# A minibinder against a Bacteroidota (2Fe-2S)-binding protein

The target was a (2Fe-2S)-binding protein from Bacteroidota.

Target sequence: MSPIPREFEWHLISADPESIISKGTEIVEVNIAERKICITKWQEKWMAFQALCPHAGAPLKEGYIDSKGNVVCPLHHYKFCLSNGRNCTGQGYDMRVYPLEVRPEGLFLGIRKEGSK

Starting binder sequence: SRRLLRQFKEIYKRLERIEKSGDHKEVRREKEKIYAYEAAEPLKPWIEDFLDMSEEERKRKLPSFMRAMKYSVRAHIKALENQ

All structures and binding outcomes here were predicted by computation, and none was measured.

## Helix 4 and the target surface around Tyr64 and Pro74

The first mutant combined p.Glu57Tyr and p.Tyr71Gln in the binder's helix 4. Glu57 had rested against target Ser67, and Tyr71 against target Pro59, Glu62 and Pro74. Predicted affinity worsened relative to the starting design, which remained the current lead. The mutant could not be placed reliably on the target, so no contacts were available to explain the loss.

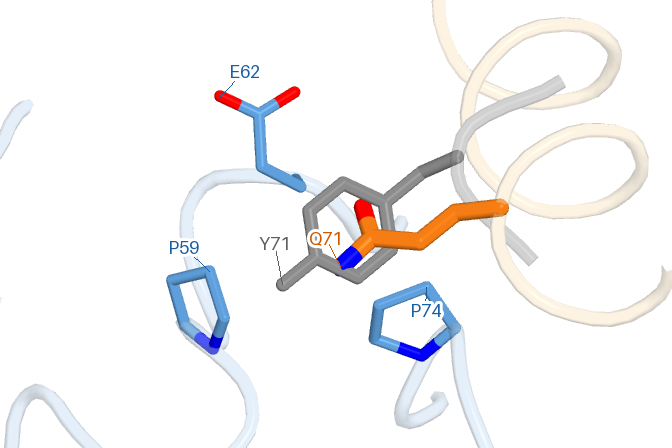
The p.Tyr71Gln site near target Pro59, Glu62 and Pro74, with the old side chain gray, the new one orange and target residues blue. In every panel, a dashed line is a polar contact in that particular model; a bond that most other predictions lack is treated as absent in the text.

Next came p.Phe65Leu with p.Arg67Phe. Binder Phe65 had lain against target Tyr64, a strand residue, while Arg67 hydrogen-bonded to the backbone of target Gly24. The predicted effect on binding was a probable impairment. No dependable arrangement emerged, and the effects of the two mutations could not be separated.

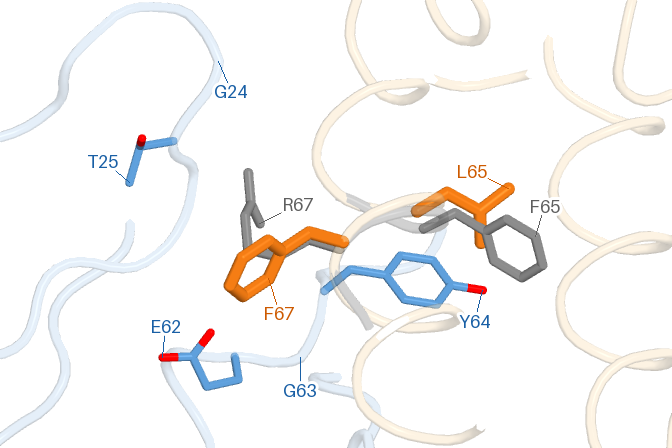
Mutations p.Arg67Phe and p.Phe65Leu, with target Gly24, Thr25, Glu62, Gly63 and Tyr64.

The pair p.Asp49Glu and p.Phe65Lys involved two helices. Asp49, in helix 3, had formed a hydrogen bond with target His77 and a salt bridge with target Lys79, while Phe65 met target Tyr64. When both went into the binder, computed affinity fell. The modelled complex was too uncertain to show why.

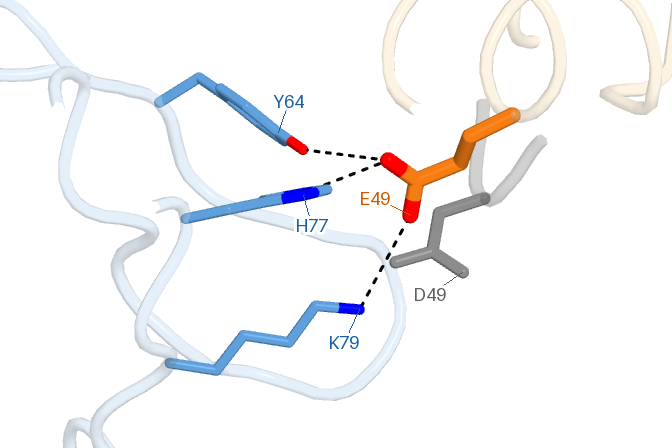
Mutation p.Asp49Glu beside target Tyr64, His77 and Lys79.

In the mutant carrying p.Phe65Val and p.Ser72Asn, the ring against target Tyr64 was replaced, along with a serine that only grazed target Pro74 and Leu75. By prediction, this left the binder holding the target far more tightly, and the mutant became the current lead. Val65 kept the Tyr64 contact, and Asn72 hydrogen-bonded to the backbone of Pro74 and Leu75. Binder Trp46 also gained contact with target Tyr64 but lost its hydrogen bond to target His77. The longer amide may have reached backbone that serine could not, although neither mutation was tested alone.

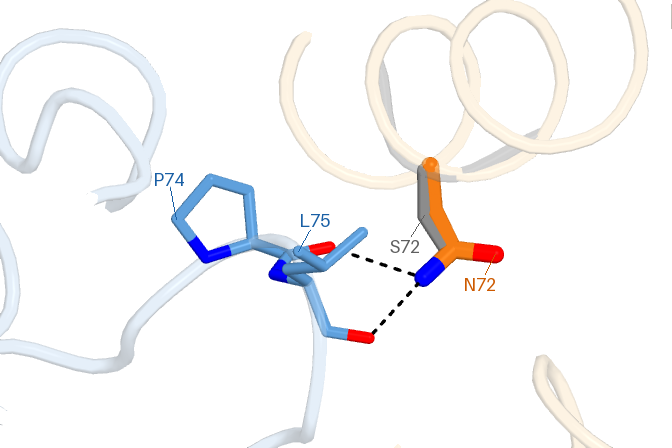
Mutation p.Ser72Asn beside target Pro74 and Leu75.

## Binder position 46 and the contacts near target Ser67 and Glu26

Mutation p.Trp46Tyr altered a helix 3 residue that had lain across target Tyr64 and the stretch from Pro74 to His77. It appeared to improve predicted binding greatly and joined p.Phe65Val and p.Ser72Asn in the current lead. Tyr46 nestled against target Tyr64, Val72, Pro74 and His77 and hydrogen-bonded to the backbone of target Cys73, Pro74, Leu75 and His77. The smaller ring plausibly fitted this site better than the bulky indole. This comparison alone could not say how much the hydroxyl added.

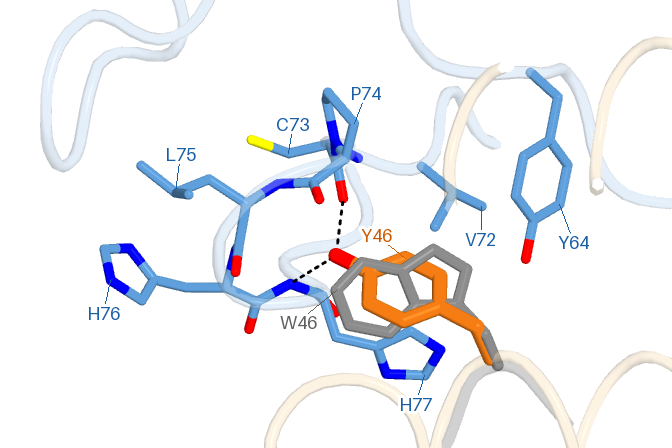
Mutation p.Trp46Tyr amid target Tyr64 and Val72 through His77.

With p.Tyr46Ser, a short side chain replaced the ring that had touched target Tyr64 and bonded to the loop backbone around target Pro74. Predicted affinity worsened sharply. No trustworthy placement was found, but serine was presumably too small to fill the tyrosine's space.

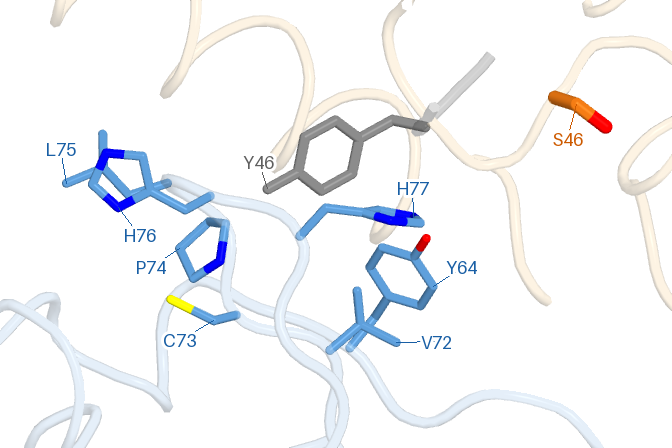
Mutant p.Tyr46Ser laid onto the earlier design's pose, with target Tyr64 and Val72 through His77.

Mutation p.Glu57Leu changed a residue that, in the current lead, merely brushed target Ser67. The prediction for binding was a probable wash, and Glu57 stayed. Leucine made equally little contact, suggesting that this peripheral position had no need of its negative charge.

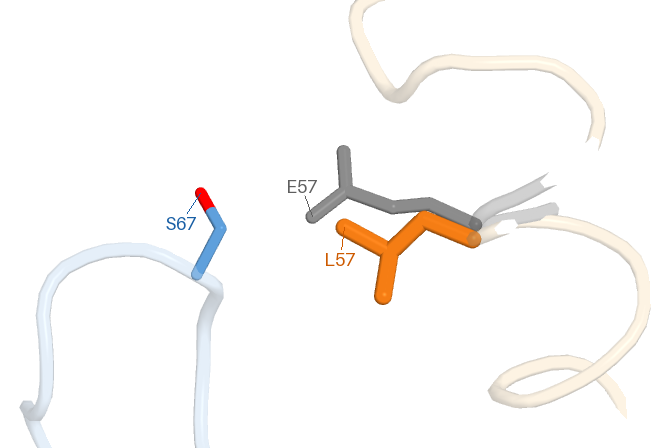
Mutation p.Glu57Leu beside target Ser67.

Another mutant joined p.Tyr46Ser to p.Lys61Ile. Tyr46 had occupied the site by target Tyr64 and His77. Binder Lys61 had leaned on target Glu26, forming a salt bridge, and hydrogen-bonded to the backbone of target Ile65. With both in the binder, modelled affinity fell steeply.

The binder shifted, with Ser46 scarcely reaching target Tyr64 and His77, and Ile61 settling on that tyrosine. Binder Glu38 and Leu43 replaced Pro45 and Asp49 as partners of target His77, Asn72 lost its bond to target Pro74, and Asp49 approached the like-charged target Asp66. Losing anchors on both helices may have allowed the slippage.

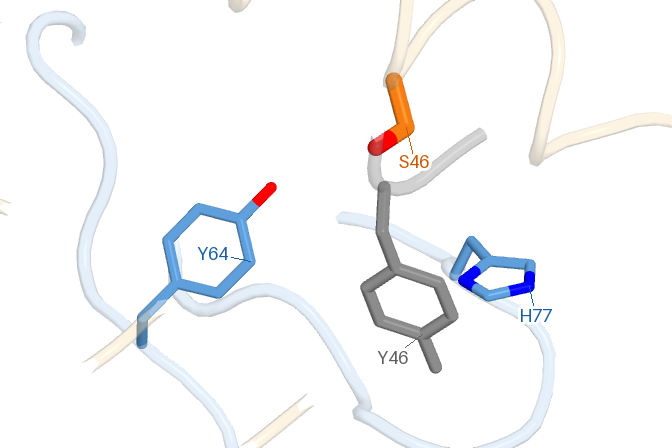
Mutation p.Tyr46Ser with target Tyr64 and His77, the old binder laid onto the new pose.

Mutation p.Tyr46Gln put a flexible amide where the ring had met target Tyr64, Val72, Pro74 and His77. The binder was expected to hold the target less tightly as a result. Gln46 touched His77 and bonded to the Pro74 backbone but lost the Tyr64 and Val72 contacts, while binder Asp49 switched its hydrogen bond from target His77 to Tyr64. Polar contacts apparently could not replace the lost packing.

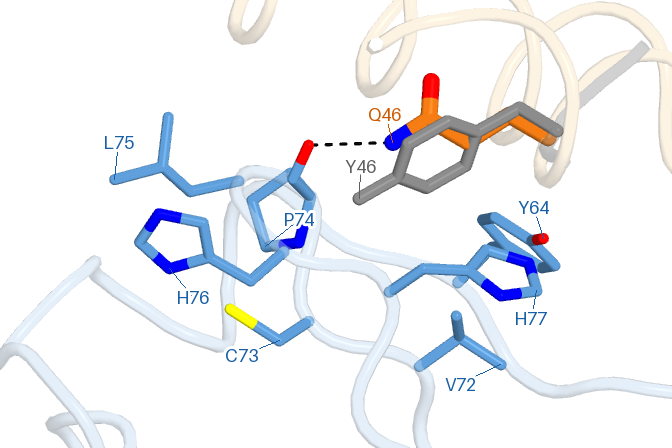
Mutation p.Tyr46Gln amid target Tyr64 and Val72 through His77.

Mutation p.Tyr46Phe removed only the hydroxyl from the side chain that had hydrogen-bonded to the target's loop backbone. It appeared to have little effect on predicted binding, and the current lead kept tyrosine. Phe46 sat against target Tyr64, Cys73, Pro74 and His77, and the backbone of binder Pro45 gained a hydrogen bond to that histidine. The hydroxyl thus seemed dispensable, perhaps because its bonds only repaid the cost of taking it out of water.

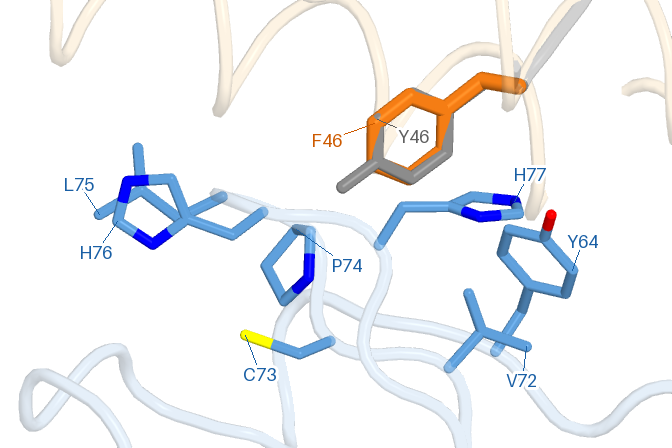
Mutation p.Tyr46Phe with target Tyr64 and Val72 through His77.

With p.Tyr46Thr, a small branched residue replaced the ring between target Tyr64 and His77. Predicted affinity was roughly maintained, leaving the current lead unchanged. Thr46 packed only against target Tyr64, but binder Asp49 now touched and hydrogen-bonded to that tyrosine, and the Pro45 backbone bonded to target His77. Threonine's extra methyl group, helped by these neighbours, may explain why it fared so differently from serine. An aromatic ring was evidently not essential.

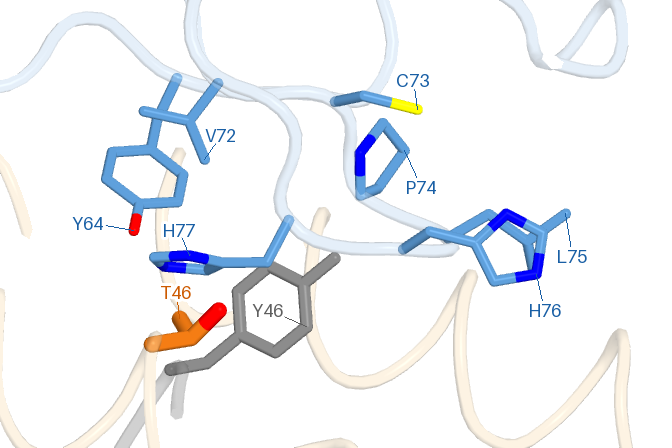
Mutation p.Tyr46Thr amid target Tyr64 and Val72 through His77.

## The target's acidic residues Glu26 and Glu62

Mutations p.Glu57His and p.Ser64Asp came together. Glu57 had skimmed target Ser67, and binder Ser64 had rested on target Glu26. The computed result was probably no real change in binding, and neither was kept. His57 stayed marginal, Asp64 sat against Glu26 despite their like charges, and binder Arg67 gained a hydrogen bond to the backbone of target Gly63. Any repulsion may have been weak or offset.

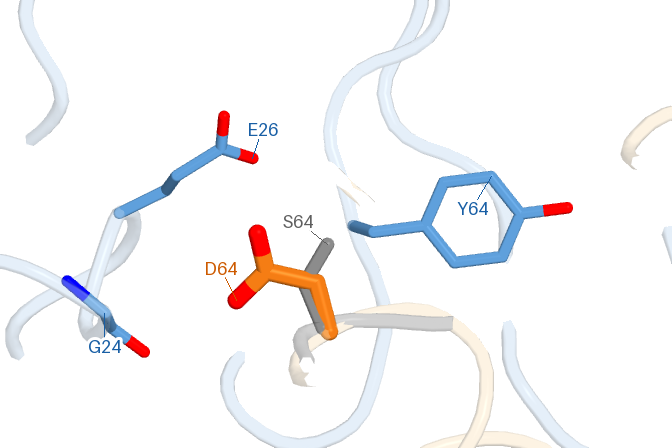
Mutation p.Ser64Asp near target Gly24, Glu26 and Tyr64.

The pair p.Lys61Ile and p.Asn72Phe made two polar positions hydrophobic. Lys61 had engaged target Glu26 and Ile65, and Asn72 the backbone of target Pro74 and Leu75. When these entered the binder, predicted affinity dropped. Ile61 met target Tyr64 and Phe72 met target Leu75. Binder Ser64 moved from target Glu26 to Tyr64, Arg60 took up a salt bridge with Glu26, and Met53 touched target Asp66. The new contacts seemingly did not repay the lost backbone hydrogen bonds, though each mutation's share was unknown.

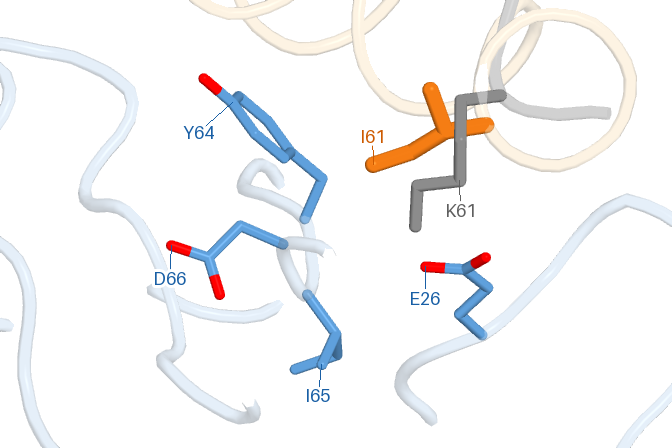
Mutation p.Lys61Ile near target Glu26, Tyr64, Ile65 and Asp66.

The next mutant carried p.Glu57Arg and p.Arg67Tyr. In the current lead, Glu57 hardly reached target Ser67, while Arg67 formed a salt bridge with Glu62 in a target helix. The pair probably loosened binding, according to the prediction. Arg57 made fuller contact with Ser67, and Tyr67 lay against Glu62 and hydrogen-bonded to it. Trading a charge pair for a neutral bond may have been costly, but an effect of Arg57 could not be excluded.

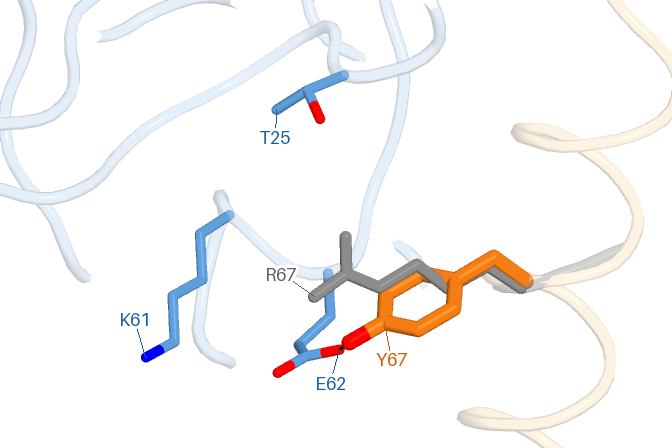
Mutation p.Arg67Tyr near target Thr25, Lys61 and Glu62.

## The binder residues around the target's Pro74 loop

Mutation p.Tyr46Asp placed a carboxylate where the ring had contacted target Tyr64, Val72, Pro74 and His77. It appeared to impair predicted binding. Asp46 touched and hydrogen-bonded to Tyr64 and His77 but no longer reached Val72 or Pro74. Binder Asp49 also bonded to target Tyr64, and Ala68 met target Gly63. Since threonine had been tolerated with sparser contacts, the likely cost was stripping water from a charge at a partly nonpolar site.

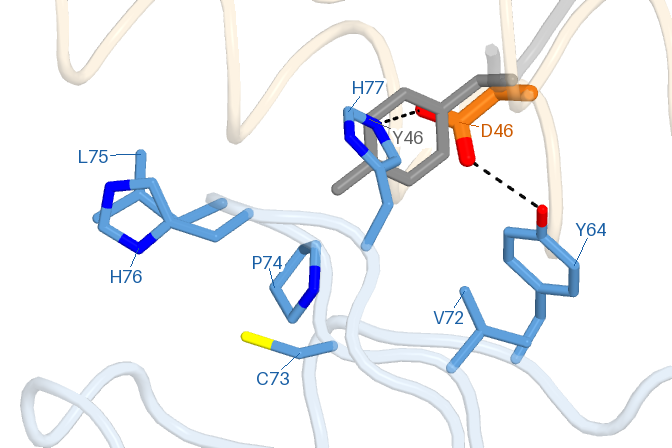
Mutation p.Tyr46Asp with target Tyr64 and Val72 through His77.

With p.Tyr71Arg, the binder exchanged the ring that had spanned target Pro59, Glu62 and Pro74. Computed affinity worsened greatly. Arg71 retained the Glu62 and Pro74 contacts and added a salt bridge to the glutamate, but lost Pro59. Hydrogen bonds also appeared from the binder's Pro45 backbone to target His77 and from Asp49 to target Tyr64. Aromatic faces pack well against proline rings, and that fit probably mattered more than the added polar contacts.

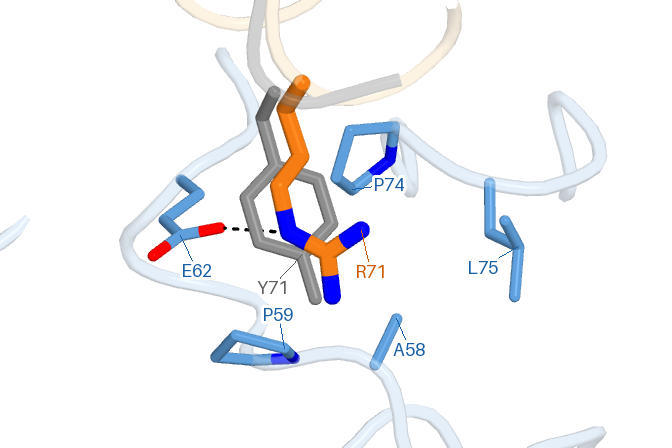
Mutation p.Tyr71Arg among target Ala58, Pro59, Glu62, Pro74 and Leu75.

Mutations p.Tyr46Phe and p.Ala68Trp changed two residues that had both touched target Tyr64, with Tyr46 also bonding to the target's loop backbone. The forecast for binding was a severe impairment, and no reliable complex was obtained. Because p.Tyr46Phe alone had been roughly neutral, tryptophan was the likelier cause, presumably crowding a space suited to alanine.

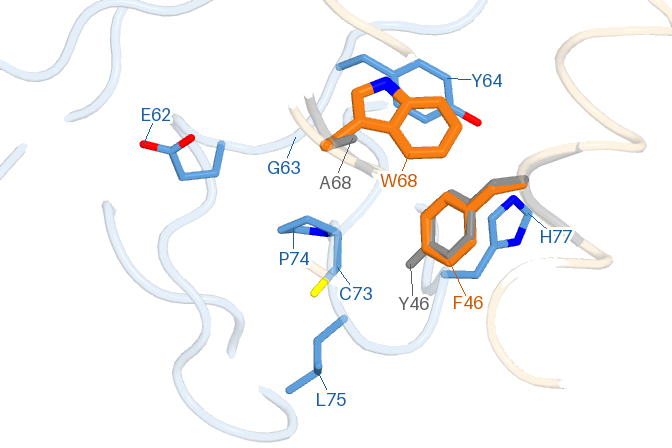
Mutations p.Tyr46Phe and p.Ala68Trp, with target residues including Gly63, Tyr64, Pro74 and His77.

The pair p.Pro45Arg and p.Tyr71Gln replaced a proline lying against target His77 and the tyrosine covering target Pro59, Glu62 and Pro74. Once both were in the binder, predicted affinity fell a long way. Arg45 still touched His77, while Gln71 contacted Glu62 and Pro74 and hydrogen-bonded to the glutamate. The Pro59 contact was again missing, consistent with a need for the ring, although Arg45 may also have contributed.

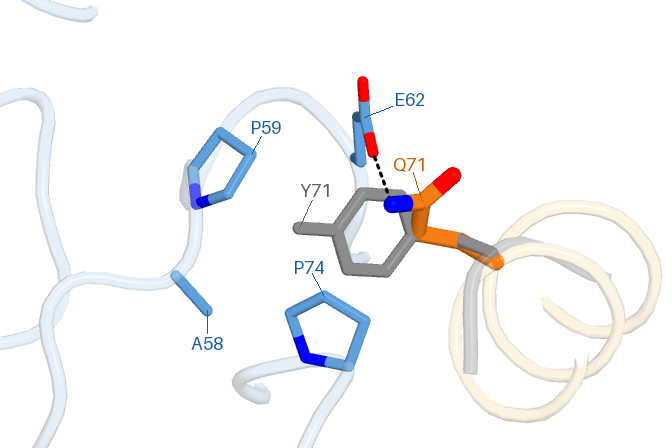
Mutation p.Tyr71Gln among target Ala58, Pro59, Glu62 and Pro74.

Mutations p.Tyr46Gly and p.Asn72Ser cut back two residues that had both hydrogen-bonded to the backbone of target Pro74 and Leu75. They were predicted to leave the binder attached far less tightly. Gly46 offered only a backbone hydrogen bond to target His77, and Ser72 hardly reached the loop, although binder Ala68 gained contact with target Pro74. The loop had probably lost support from both helices, and glycine may also have destabilized helix 3.

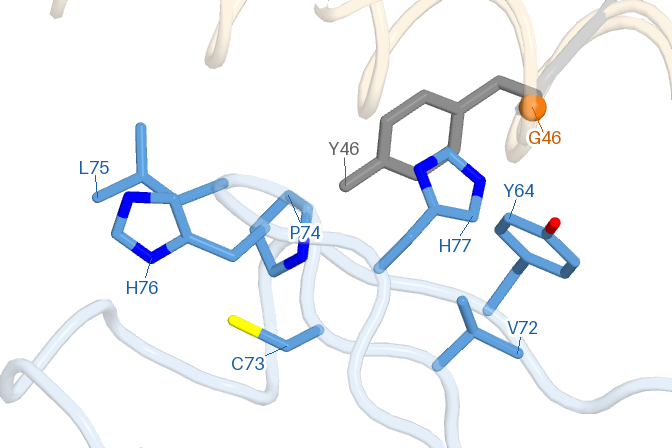
Mutation p.Tyr46Gly amid target Tyr64 and Val72 through His77.

## The whole interface

The best design carried p.Trp46Tyr, p.Phe65Val and p.Ser72Asn. It was predicted to bind far better than the starting design, and its interface was modelled with confidence.

Final binder sequence: SRRLLRQFKEIYKRLERIEKSGDHKEVRREKEKIYAYEAAEPLKPYIEDFLDMSEEERKRKLPSVMRAMKYNVRAHIKALENQ

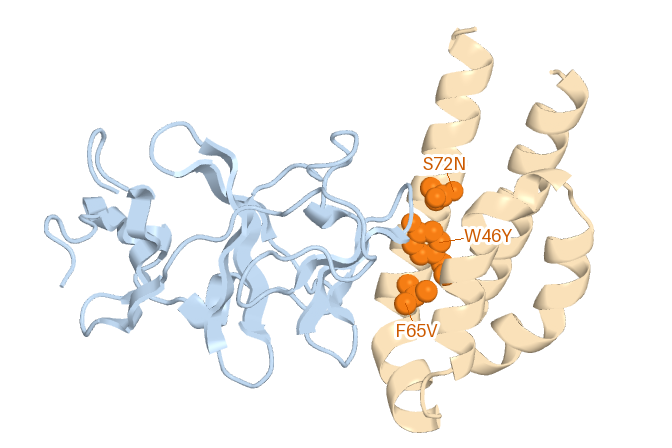
The whole final complex, with the target pale blue, the binder pale orange and side chains that differ from the start as orange spheres.

The predictions favored a binder that gripped target Tyr64 and the Pro74 loop with both helices 3 and 4. Binder position 46 suited an uncharged side chain with some nonpolar surface: tyrosine, phenylalanine and threonine fared alike, glutamine and aspartate worse, and serine and bulky tryptophan far worse. Position 71 favored tyrosine against target Pro59 and Pro74. Val65 on target Tyr64 and Asn72 on the loop backbone were favored as a pair.

Combined mutants suggested, less firmly, keeping binder Ala68 small and preserving the salt bridges from Asp49, Lys61 and Arg67 to target Lys79, Glu26 and Glu62, respectively. Binder positions 57 and 64 tolerated some change. The predictions argued against crowding the surface of target Tyr64, removing backbone-bonding side chains at 61 and 72 together, and trading nonpolar packing at 46 or 71 for a charge.